An isoleucine on one helix of the target, a DUF86 domain-containing protein from the Microgenomates group, lay at the centre of the site, flanked by a glutamate and several lysines. The binder was an antibody Fv.

Target sequence: MAKDKVYLNHILDSINSISMFTNGMDKKAFSEDEVVINAVIRMLEIIGEAANNISNELKIKYPNVPWKKITGTRNNLIHEYFNVDLDLIWKTITINLPELKEKVIEIIKKTS

Starting Fv: VH: QVQLQESGPGLVKPSQTLSLTCSFSGFSLGNSGFVVGWIRQPSGKGLEWLAYIFHDGDTYYNPSLKSRLTISKDTSKNQVSLKITSVTAADTAVYFCARQEEMGFAYWGQGTLVTVSS VL: DIQMTQSTSSLSASVGDRVTITCRASQRISDYLAWYQQKPGKAVKLLIYYADSLESGVPSRFSGSGSGTDYTLTISSLQQEDFATYFCQQAYKYPLTFGQGTKLEIK

The two are predicted to dock like this:
């Protein structure tokens, strides 16, 4: 569907933005930069919302994408109003998002 | 209320083609957002997934049946069909159709027994 | 193919008991696991999907947990209507595969 491709591109664009925001940072630098942390959190919210709007049919076709984990990412990373799990955010952006990016690119190619 | 109902021949002779139909009420196959599958259960045994059909017509099959399977849909009749060619006694089972929306089959038919016997 | 193993084929319990049914995958399945309940003469019922998500209309005494290769279904306080056979199923790779089932019987 054309709608699924729009949301897949939103995910891809947001991953690329996170890469740009965190370029050249290590975990310590990231943990100390509240502006970058907040920008990354916003991008993770956009990724989760876009994934939530992708059709179930597409999700069933590509089960190697962790769709549930992606749609719940903000809630898993933020515990109540005051607790941000920076270690989990750092793992997400450095390990999980690069893997997701590869999978999203592949899906976009196959649905074109 | 979403409901699925299987229909089949009851008895089929070896080497013949088994044809099954799943009829739907409470929703239309013309709608997107879900997938229909066939699952079977031999007597006293576990469940075996056979096939999926997607709204866009894509199909996936269990390779253990060596391409004996064909799944198809007829949106105008609101039906999904499964054919199994060259049946043997090993194909004797209760056959279920089921609808999947999330990563689980949320709606199942009651099942239809098919016996392969001379 | 991904093998799903339910090591216990039969389990006896009393109403009110806490029951745990286990399921092991032959490789990691990224929480793409569902639990089903089957009773004779009734349609199969989905209980849990994505390892820990409760299907709408399923009583809260049912819960799922686990990760990687090891998953569990827990019934916190067994009711009379819960005596049935329970299957796990992976949805990570084709072909989709089911565990052999665990029959929960009245003690």
């Amino acid at each position: 569907m054309a709608k699924d491709k729009v949301y897949l591109n939103h995910i891809l664009d947001s991953i690329n933005s996170i890469s740009m925001f965190t370029n050249g940072m290590d975990k310590k630098a990231f943990s100390e930069d509240e502006v970058v942390i907040n920008a990354v959190i916003r991008m993770l919210e956009i990724i989760g919302e876009a994934a939530n709007n992708i059709s179930n049919e597409l999700k069933i076709k590509y089960p190697n994408v962790p769709w549930k984990k992606i749609t719940g990412t903000r809630n898993n990373l933020i515990h109540e109003y005051f607790n941000v799990d920076l270690d989990l955010i750092w793992k997400t952006i450095t390990i999980n998002l690069p893997e997701l990016k590869e999978k999203v690119i592949e899906i976009i190619k196959k649905t074109s | 209320q979403v409901q699925l109902q299987e229909s089949g021949p009851g008895l089929v002779k070896p080497s013949q083609t088994l044809s099954l139909t799943c009829s739907f009420s409470g929703f239309s196959l013309g709608n997107s957002g879900f997938v229909v599958g066939w699952i079977r259960q031999p007597s006293g045994k576990g469940l075996e997934w056979l096939a999926y059909i997607f709204h866009d017509g894509d199909t996936y099959y269990n390779p253990s049946l060596k391409s004996r399977l064909t799944i198809s849909k007829d949106t105008s009749k609101n039906q999904v069909s499964l054919k199994i060619t060259s049946v043997t006694a090993a194909d004797t089972a209760v056959y279920f159709c089921a609808r999947q929306e999330e990563m689980g089959f949320a709606y199942w038919g009651q099942g239809t027994l098919v016996t392969v016997s001379s | 193919d991904i093998q799903m193993t339910q090591s216990t084929s039969s389990l006896s319990a009393s109403v009110g008991d806490r029951v745990t049914i286990t399921c092991r995958a032959s490789q990691r399945i990224s929480d793409y696991l569902a639990w089903y309940q089957q009773k004779p003469g009734k349609a199969v019922k989905l209980l849990i999907y994505y390892a820990d998500s409760l299907e709408s209309g399923v009583p809260s005494r049912f819960s799922g947990s686990g990760s990687g290769t090891d998953y569990t279904l827990t019934i916190s306080s067994l009711q009379q209507e819960d005596f049935a056979t329970y299957f796990c199923q992976q949805a990570y790779k084709y072909p989709l595969t089911f565990g052999q089932g665990t029959k929960l019987e009245i003690k």

Nothing was measured in the lab: every structure and every effect described here was computed. Binder residues are marked HC (heavy chain) or LC (light chain), and unmarked residues belong to the target. Numbering runs sequentially along each chain and follows no antibody scheme.

At the start, HC Val35, HC Tyr52, HC Phe54, HC Gln100 and HC Met103 surrounded that isoleucine, Ile60. HC Asp56 and HC Asp58 formed salt bridges with Lys61, while the LC covered the stretch from Pro63 to Lys68. Each mutant was built on the best design so far, the incumbent, and compared with it.

## Mutant 1

HC F54R was paired with LC S53D. In CDR-H2, HC Phe54 had rested against Glu57, Ile60 and Lys61, while LC Ser53 in CDR-L2 only grazed Lys68. Computed binding went down, and the starting design stayed. The mutant could not be placed reliably on the target. Arginine may have been a poor substitute for a ring lying between an isoleucine and a positively charged lysine.

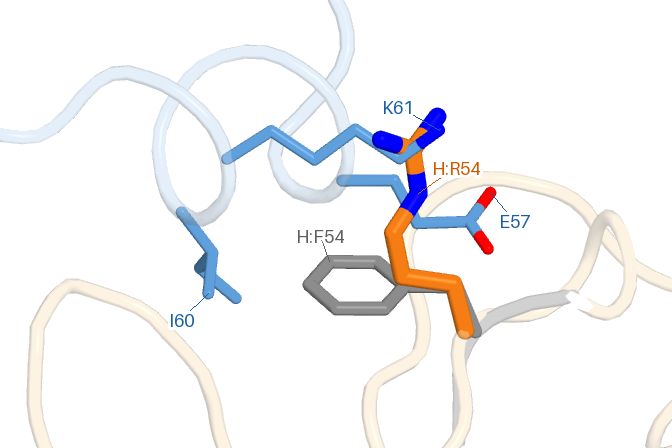
HC F54R laid onto the earlier design's pose, with the old side chain gray, the new one orange, and target Glu57, Ile60 and Lys61 blue. Here and below, any dashes link polar atoms that lie close in one sampled model; the text goes by what most predictions agree on, which may be fewer bonds.

## Mutant 2

HC F54R, again removing the ring beside Glu57, Ile60 and Lys61, came with LC Y92V in CDR-L3, where the tyrosine had lain against Pro63 and Asn64. The pair lowered computed binding and was dropped. No dependable pose emerged; the loss of aromatic packing on both chains was a plausible cause.

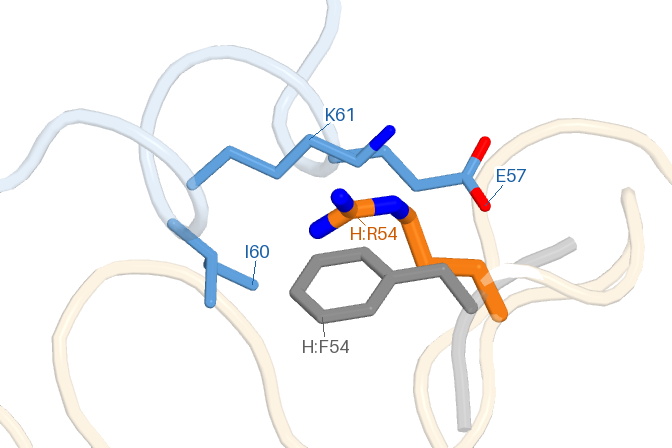
HC F54R overlaid on the earlier design's pose, beside Glu57, Ile60 and Lys61.

## Mutant 3

The changes were HC E102N in CDR-H3 and LC A91L in CDR-L3. The glutamate had brushed Asn56 and Ile60, and the alanine had just reached Pro63. Computed binding went up, making this the incumbent. Both new residues kept the same faint contacts, which left the gain unexplained.

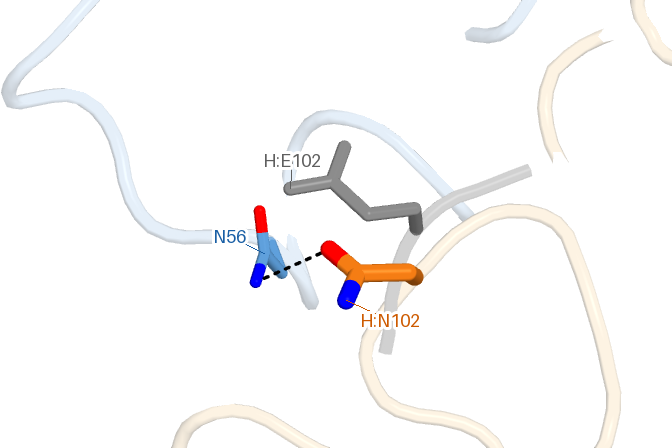
HC E102N next to target Asn56.

## Mutant 4

HC F34H in CDR-H1 accompanied HC H55K in CDR-H2. HC Phe34 had lightly touched Glu57, to which the backbone of HC His55 was hydrogen-bonded. Computed binding fell sharply, and neither change was kept. The pose was too uncertain to read. With so little target contact, the phenylalanine may have mattered mainly as a support for its own loop.

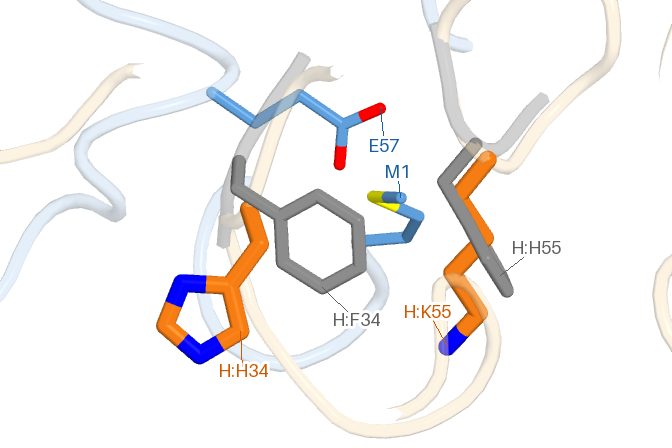
HC H55K and HC F34H, with target Met1 and Glu57.

## Mutant 5

HC F54L replaced the ring on Glu57, Ile60 and Lys61, and LC Y32G removed a CDR-L1 tyrosine that leaned on Pro63 and hydrogen-bonded to the backbone of Pro63 and Val65. A large drop in computed binding left the incumbent in place. New contacts could not be assigned. Leucine lacks a flat aromatic face and glycine can loosen a loop, so either might have contributed.

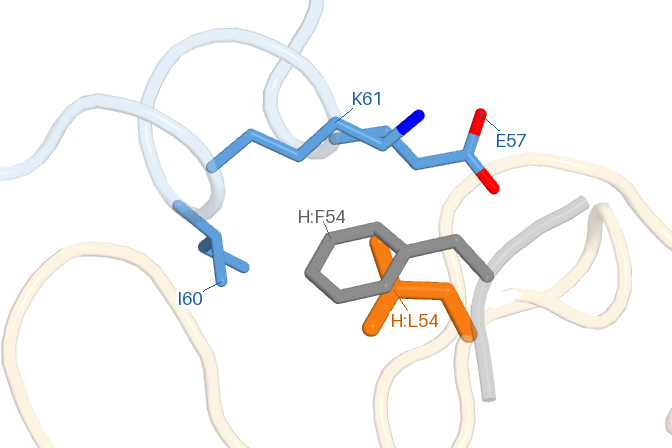
HC F54L among target Glu57, Ile60 and Lys61.

## Mutant 6

This mutant combined HC D56Y in CDR-H2 with LC Y32L. The aspartate had paired with Lys61 while sitting near the like-charged Glu57; the tyrosine had bonded to the backbone of Pro63 and Val65. Computed binding went far down, and both were discarded. No trustworthy pose was found, but the new side chains could not have supplied the original salt bridge or those hydrogen bonds, which may explain the loss.

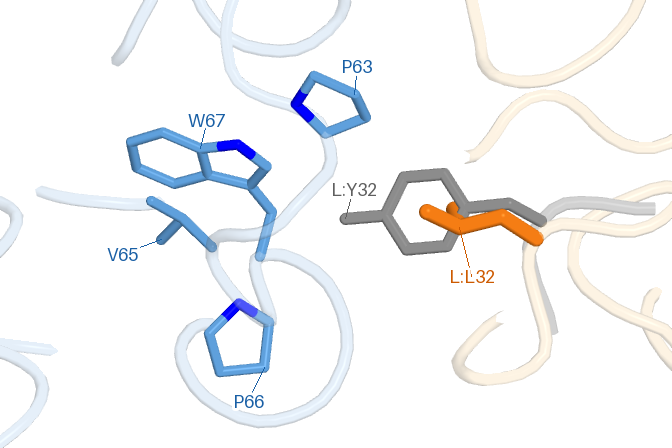
LC Y32L beside target Pro63, Val65, Pro66 and Trp67.

## Mutant 7

HC F34H returned alongside LC Y92I. The phenylalanine had skimmed Glu57, and the tyrosine had covered Pro63 and Asn64. The incumbent held, as computed binding dropped steeply. The mutant's placement was uncertain. A branched isoleucine perhaps fitted the proline's surface less well than a ring, though the HC change could equally have been responsible.

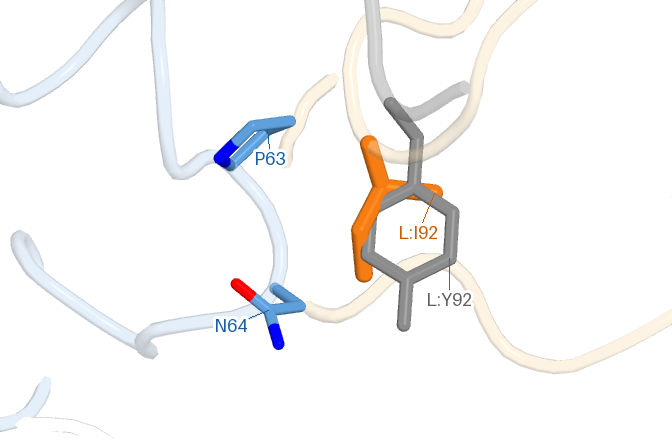
LC Y92I facing target Pro63 and Asn64.

## Mutant 8

HC Q100W enlarged a CDR-H3 residue that sat against Ile60, while LC L91M altered a marginal contact with Pro63. Computed binding declined, so the pair was set aside. Without a reliable pose, crowding of the already enclosed Ile60 by tryptophan remained only a guess.

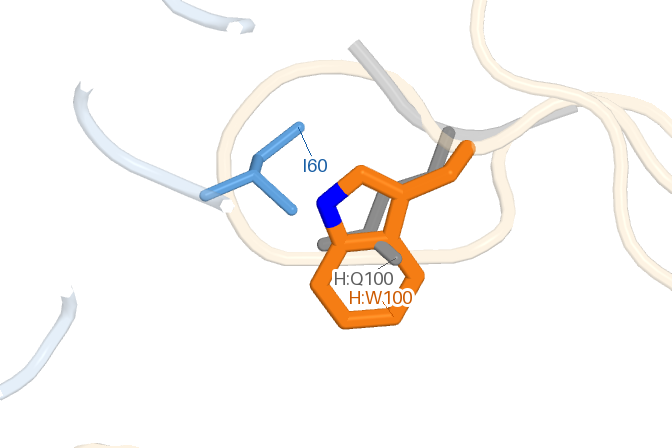
HC Q100W placed on the earlier design's pose, near Ile60.

## Mutant 9

HC F34E was tried with HC E101S in CDR-H3. The phenylalanine had made glancing contact with Glu57, and HC Glu101 had bonded to Asn56 through its backbone. Computed binding went down heavily, and neither change survived. The complex had no well-defined pose. Serine could in principle have kept a backbone bond, so suspicion fell more on exchanging a hydrophobic ring for an acid near Glu57.

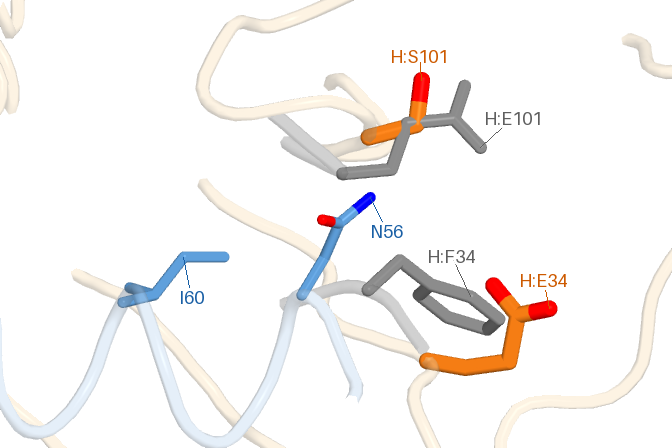
HC E101S and HC F34E, with target Asn56 and Ile60.

## Mutant 10

HC F34R put a positive charge where the ring had brushed Glu57, and HC D56Q neutralised a salt-bridge partner of Lys61. The result was much lower computed binding, with the incumbent retained. Contacts were again unreadable. Both charges had now fared badly in place of HC Phe34, consistent with a structural role for the ring, although the missing salt bridge offered another explanation.

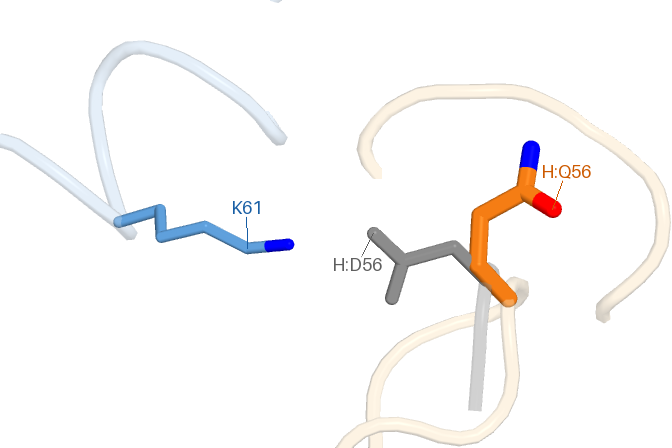
HC D56Q superimposed on the earlier design's pose, near Lys61.

## Mutant 11

HC M103Q in CDR-H3 was joined by LC Y32N. The methionine had pressed against Lys59 and Ile60; the tyrosine had rested on Pro63 and bonded to the backbone of Pro63 and Val65. Computed binding rose, and both changes entered the incumbent.

HC Gln103 only grazed Lys59, Ile60 and Pro63, while LC Asn32 kept the hydrogen bond to the Pro63 backbone. An amide can donate that bond, unlike the glycine and leucine tried earlier, which may be why it was tolerated. The thinner contacts did not explain an actual gain.

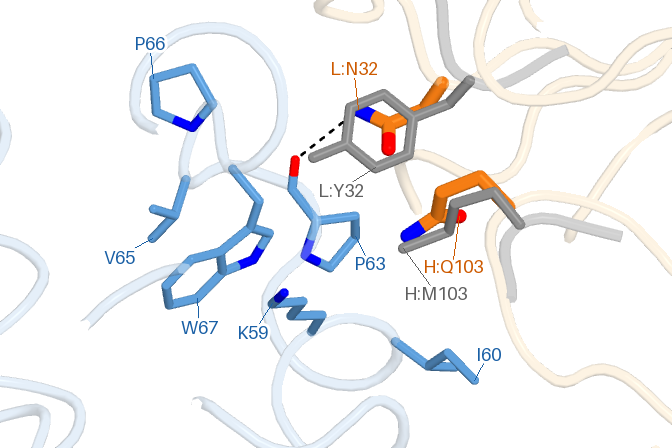
LC Y32N and HC M103Q, with target Lys59, Ile60, Pro63, Val65, Pro66 and Trp67.

## Mutant 12

The lone change, HC N31T, fell on a CDR-H1 residue with no lasting target contact. Computed binding stayed about level, and the asparagine was retained. Threonine did not engage the target either, probably the reason the swap mattered so little.

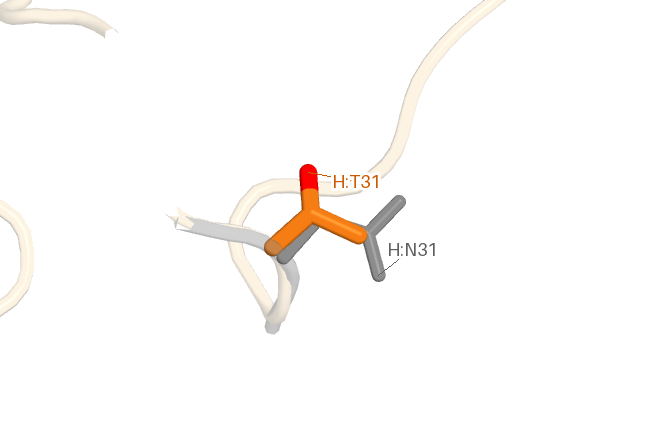
HC N31T, with no target residue near enough to draw.

## Mutant 13

HC F34Y added a hydroxyl to the ring that skimmed Glu57, and LC E55Q neutralised a CDR-L2 residue lacking any steady target contact. Together they brought computed binding down and were not carried forward. HC Tyr34 still touched Glu57 lightly, and LC Gln55 remained unengaged. Nearby, HC His55 gained packing and a hydrogen bond with Glu57, but HC Asp56 now lay close to that same acid. These mixed shifts gave no clear cause.

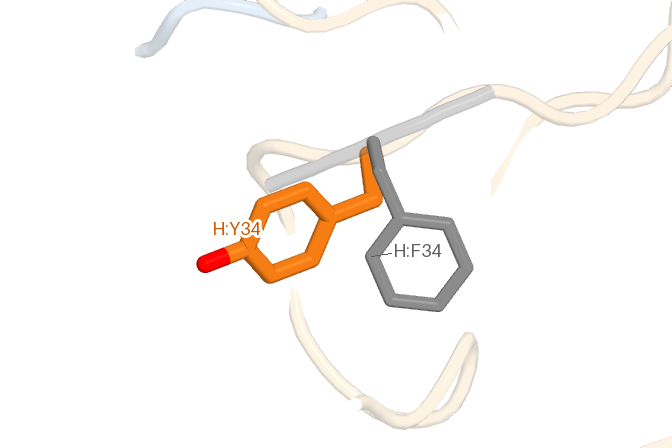
HC F34Y, with no target residue within drawing distance.

## Mutant 14

HC D56S removed a carboxylate paired with Lys61, and LC L91I reshaped a side chain at the fringe of Pro63. Computed binding fell a long way, and the incumbent stood. HC Ser56 made a backbone hydrogen bond to Glu57, but the salt bridge was gone and HC Asp58 no longer lay against Lys61. Since LC Ile91 touched Pro63 much as leucine had, a looser hold on Lys61 seemed the likelier cause.

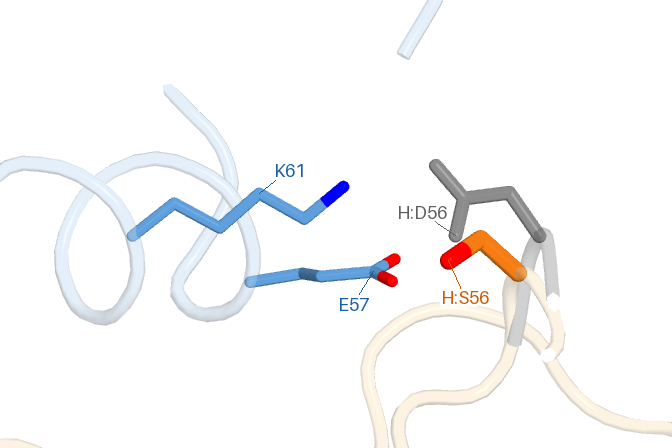
HC D56S with target Glu57 and Lys61.

## Mutant 15

HC H55S was combined with LC S53D. The histidine had bonded to Glu57 through its backbone, and the LC serine had scarcely reached Lys68. Computed binding went up, and the mutant became the incumbent.

HC Ser55 kept the backbone bond and added a side-chain hydrogen bond to Glu57, while LC Asp53 formed a salt bridge with Lys68. HC Gln103 also gained a bond to the Lys59 backbone. These apparently outweighed the approach of HC Asp56 to Glu57 and the loss of Pro63 contacts from LC Asn32 and LC Tyr92. Neither change could be credited alone, but the result suggested that HC F54R had been the liability in mutant 1.

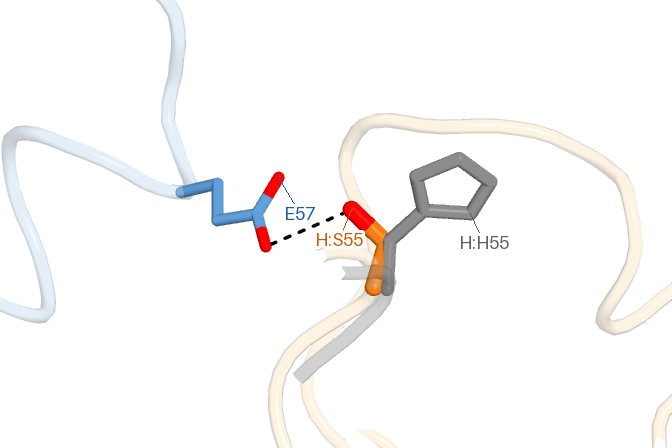
HC H55S beside target Glu57.

## Mutant 16

HC Q100D, made alone, put a shorter, acidic side chain where glutamine had met Ile60. It raised computed binding and was kept. The aspartate still lay against Ile60, and the new contacts appeared elsewhere: HC Tyr60 in CDR-H2 settled against Lys61 and bonded to its backbone, and HC Asn102 packed against Asn56. A smaller residue may have let the loops seat more closely, which would also fit the decline seen with tryptophan here.

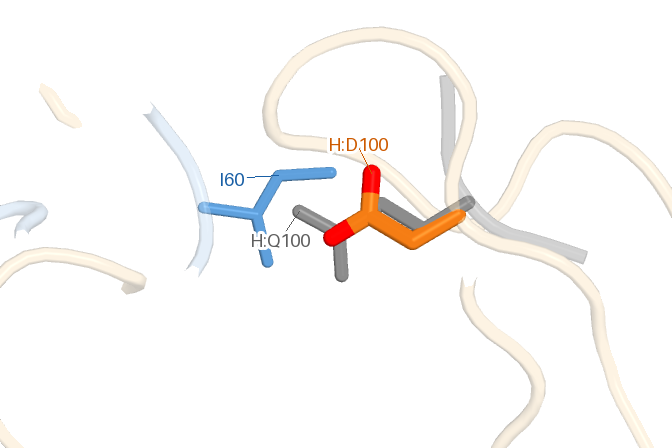
HC Q100D next to target Ile60.

## Mutant 17

HC S55T and HC Y60R both lay in CDR-H2. The serine had hydrogen-bonded to Glu57, and the tyrosine had held Lys61 by packing and by a bond to its backbone. Computed binding was essentially unchanged, so the incumbent remained. Threonine preserved the Glu57 bonds, and arginine kept the bond to the Lys61 backbone without the packing. HC Gly33 lost its backbone bond to Glu57. The surviving polar contacts were presumably enough.

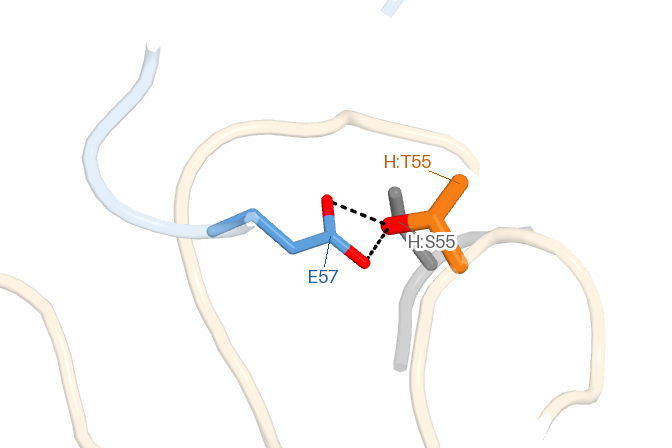
HC S55T beside target Glu57.

## Final design

Mutant 16 was the best overall, with computed binding far above the start and a predicted interface of moderate confidence. It carried HC H55S, HC Q100D, HC E102N and HC M103Q, together with LC Y32N, LC S53D and LC A91L.

Final Fv: VH: QVQLQESGPGLVKPSQTLSLTCSFSGFSLGNSGFVVGWIRQPSGKGLEWLAYIFSDGDTYYNPSLKSRLTISKDTSKNQVSLKITSVTAADTAVYFCARDENQGFAYWGQGTLVTVSS VL: DIQMTQSTSSLSASVGDRVTITCRASQRISDNLAWYQQKPGKAVKLLIYYADDLESGVPSRFSGSGSGTDYTLTISSLQQEDFATYFCQQLYKYPLTFGQGTKLEIK

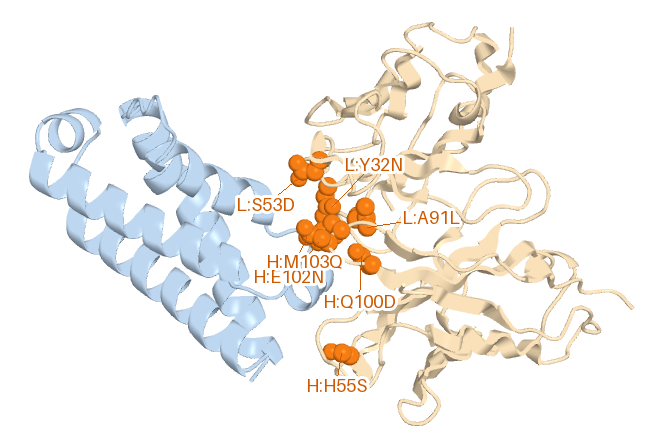
The whole final complex, with the target pale blue, the binder pale orange, and side chains that differ from the start as orange spheres.

## What the target wanted

The predictions favored a close, largely hydrophobic enclosure for Ile60, built from HC Val35, HC Tyr52 and HC Phe54 and edged by the polar HC Asp100 and HC Gln103. They also favored acids facing the lysines: HC Asp56 and HC Asp58 at Lys61, and LC Asp52 and LC Asp53 at Lys68. A small hydroxyl side chain at HC position 55 suited Glu57. Tyrosines completed the interface, with HC Tyr60 on Lys61, LC Tyr50 on Lys68, LC Tyr92 on Asn64 and LC Tyr94 on Pro63.

Computed binding went down in every mutant that replaced HC Phe34, HC Phe54, HC Asp56 or LC Tyr92. It also fell with tryptophan at HC position 100, lysine at HC position 55, and glycine or leucine at LC position 32. All of those changes came in pairs, so individual blame remained uncertain. On balance, the predictions favored keeping those rings and the acids at Lys61, avoiding extra bulk beside Ile60, and refining the rim with short polar side chains.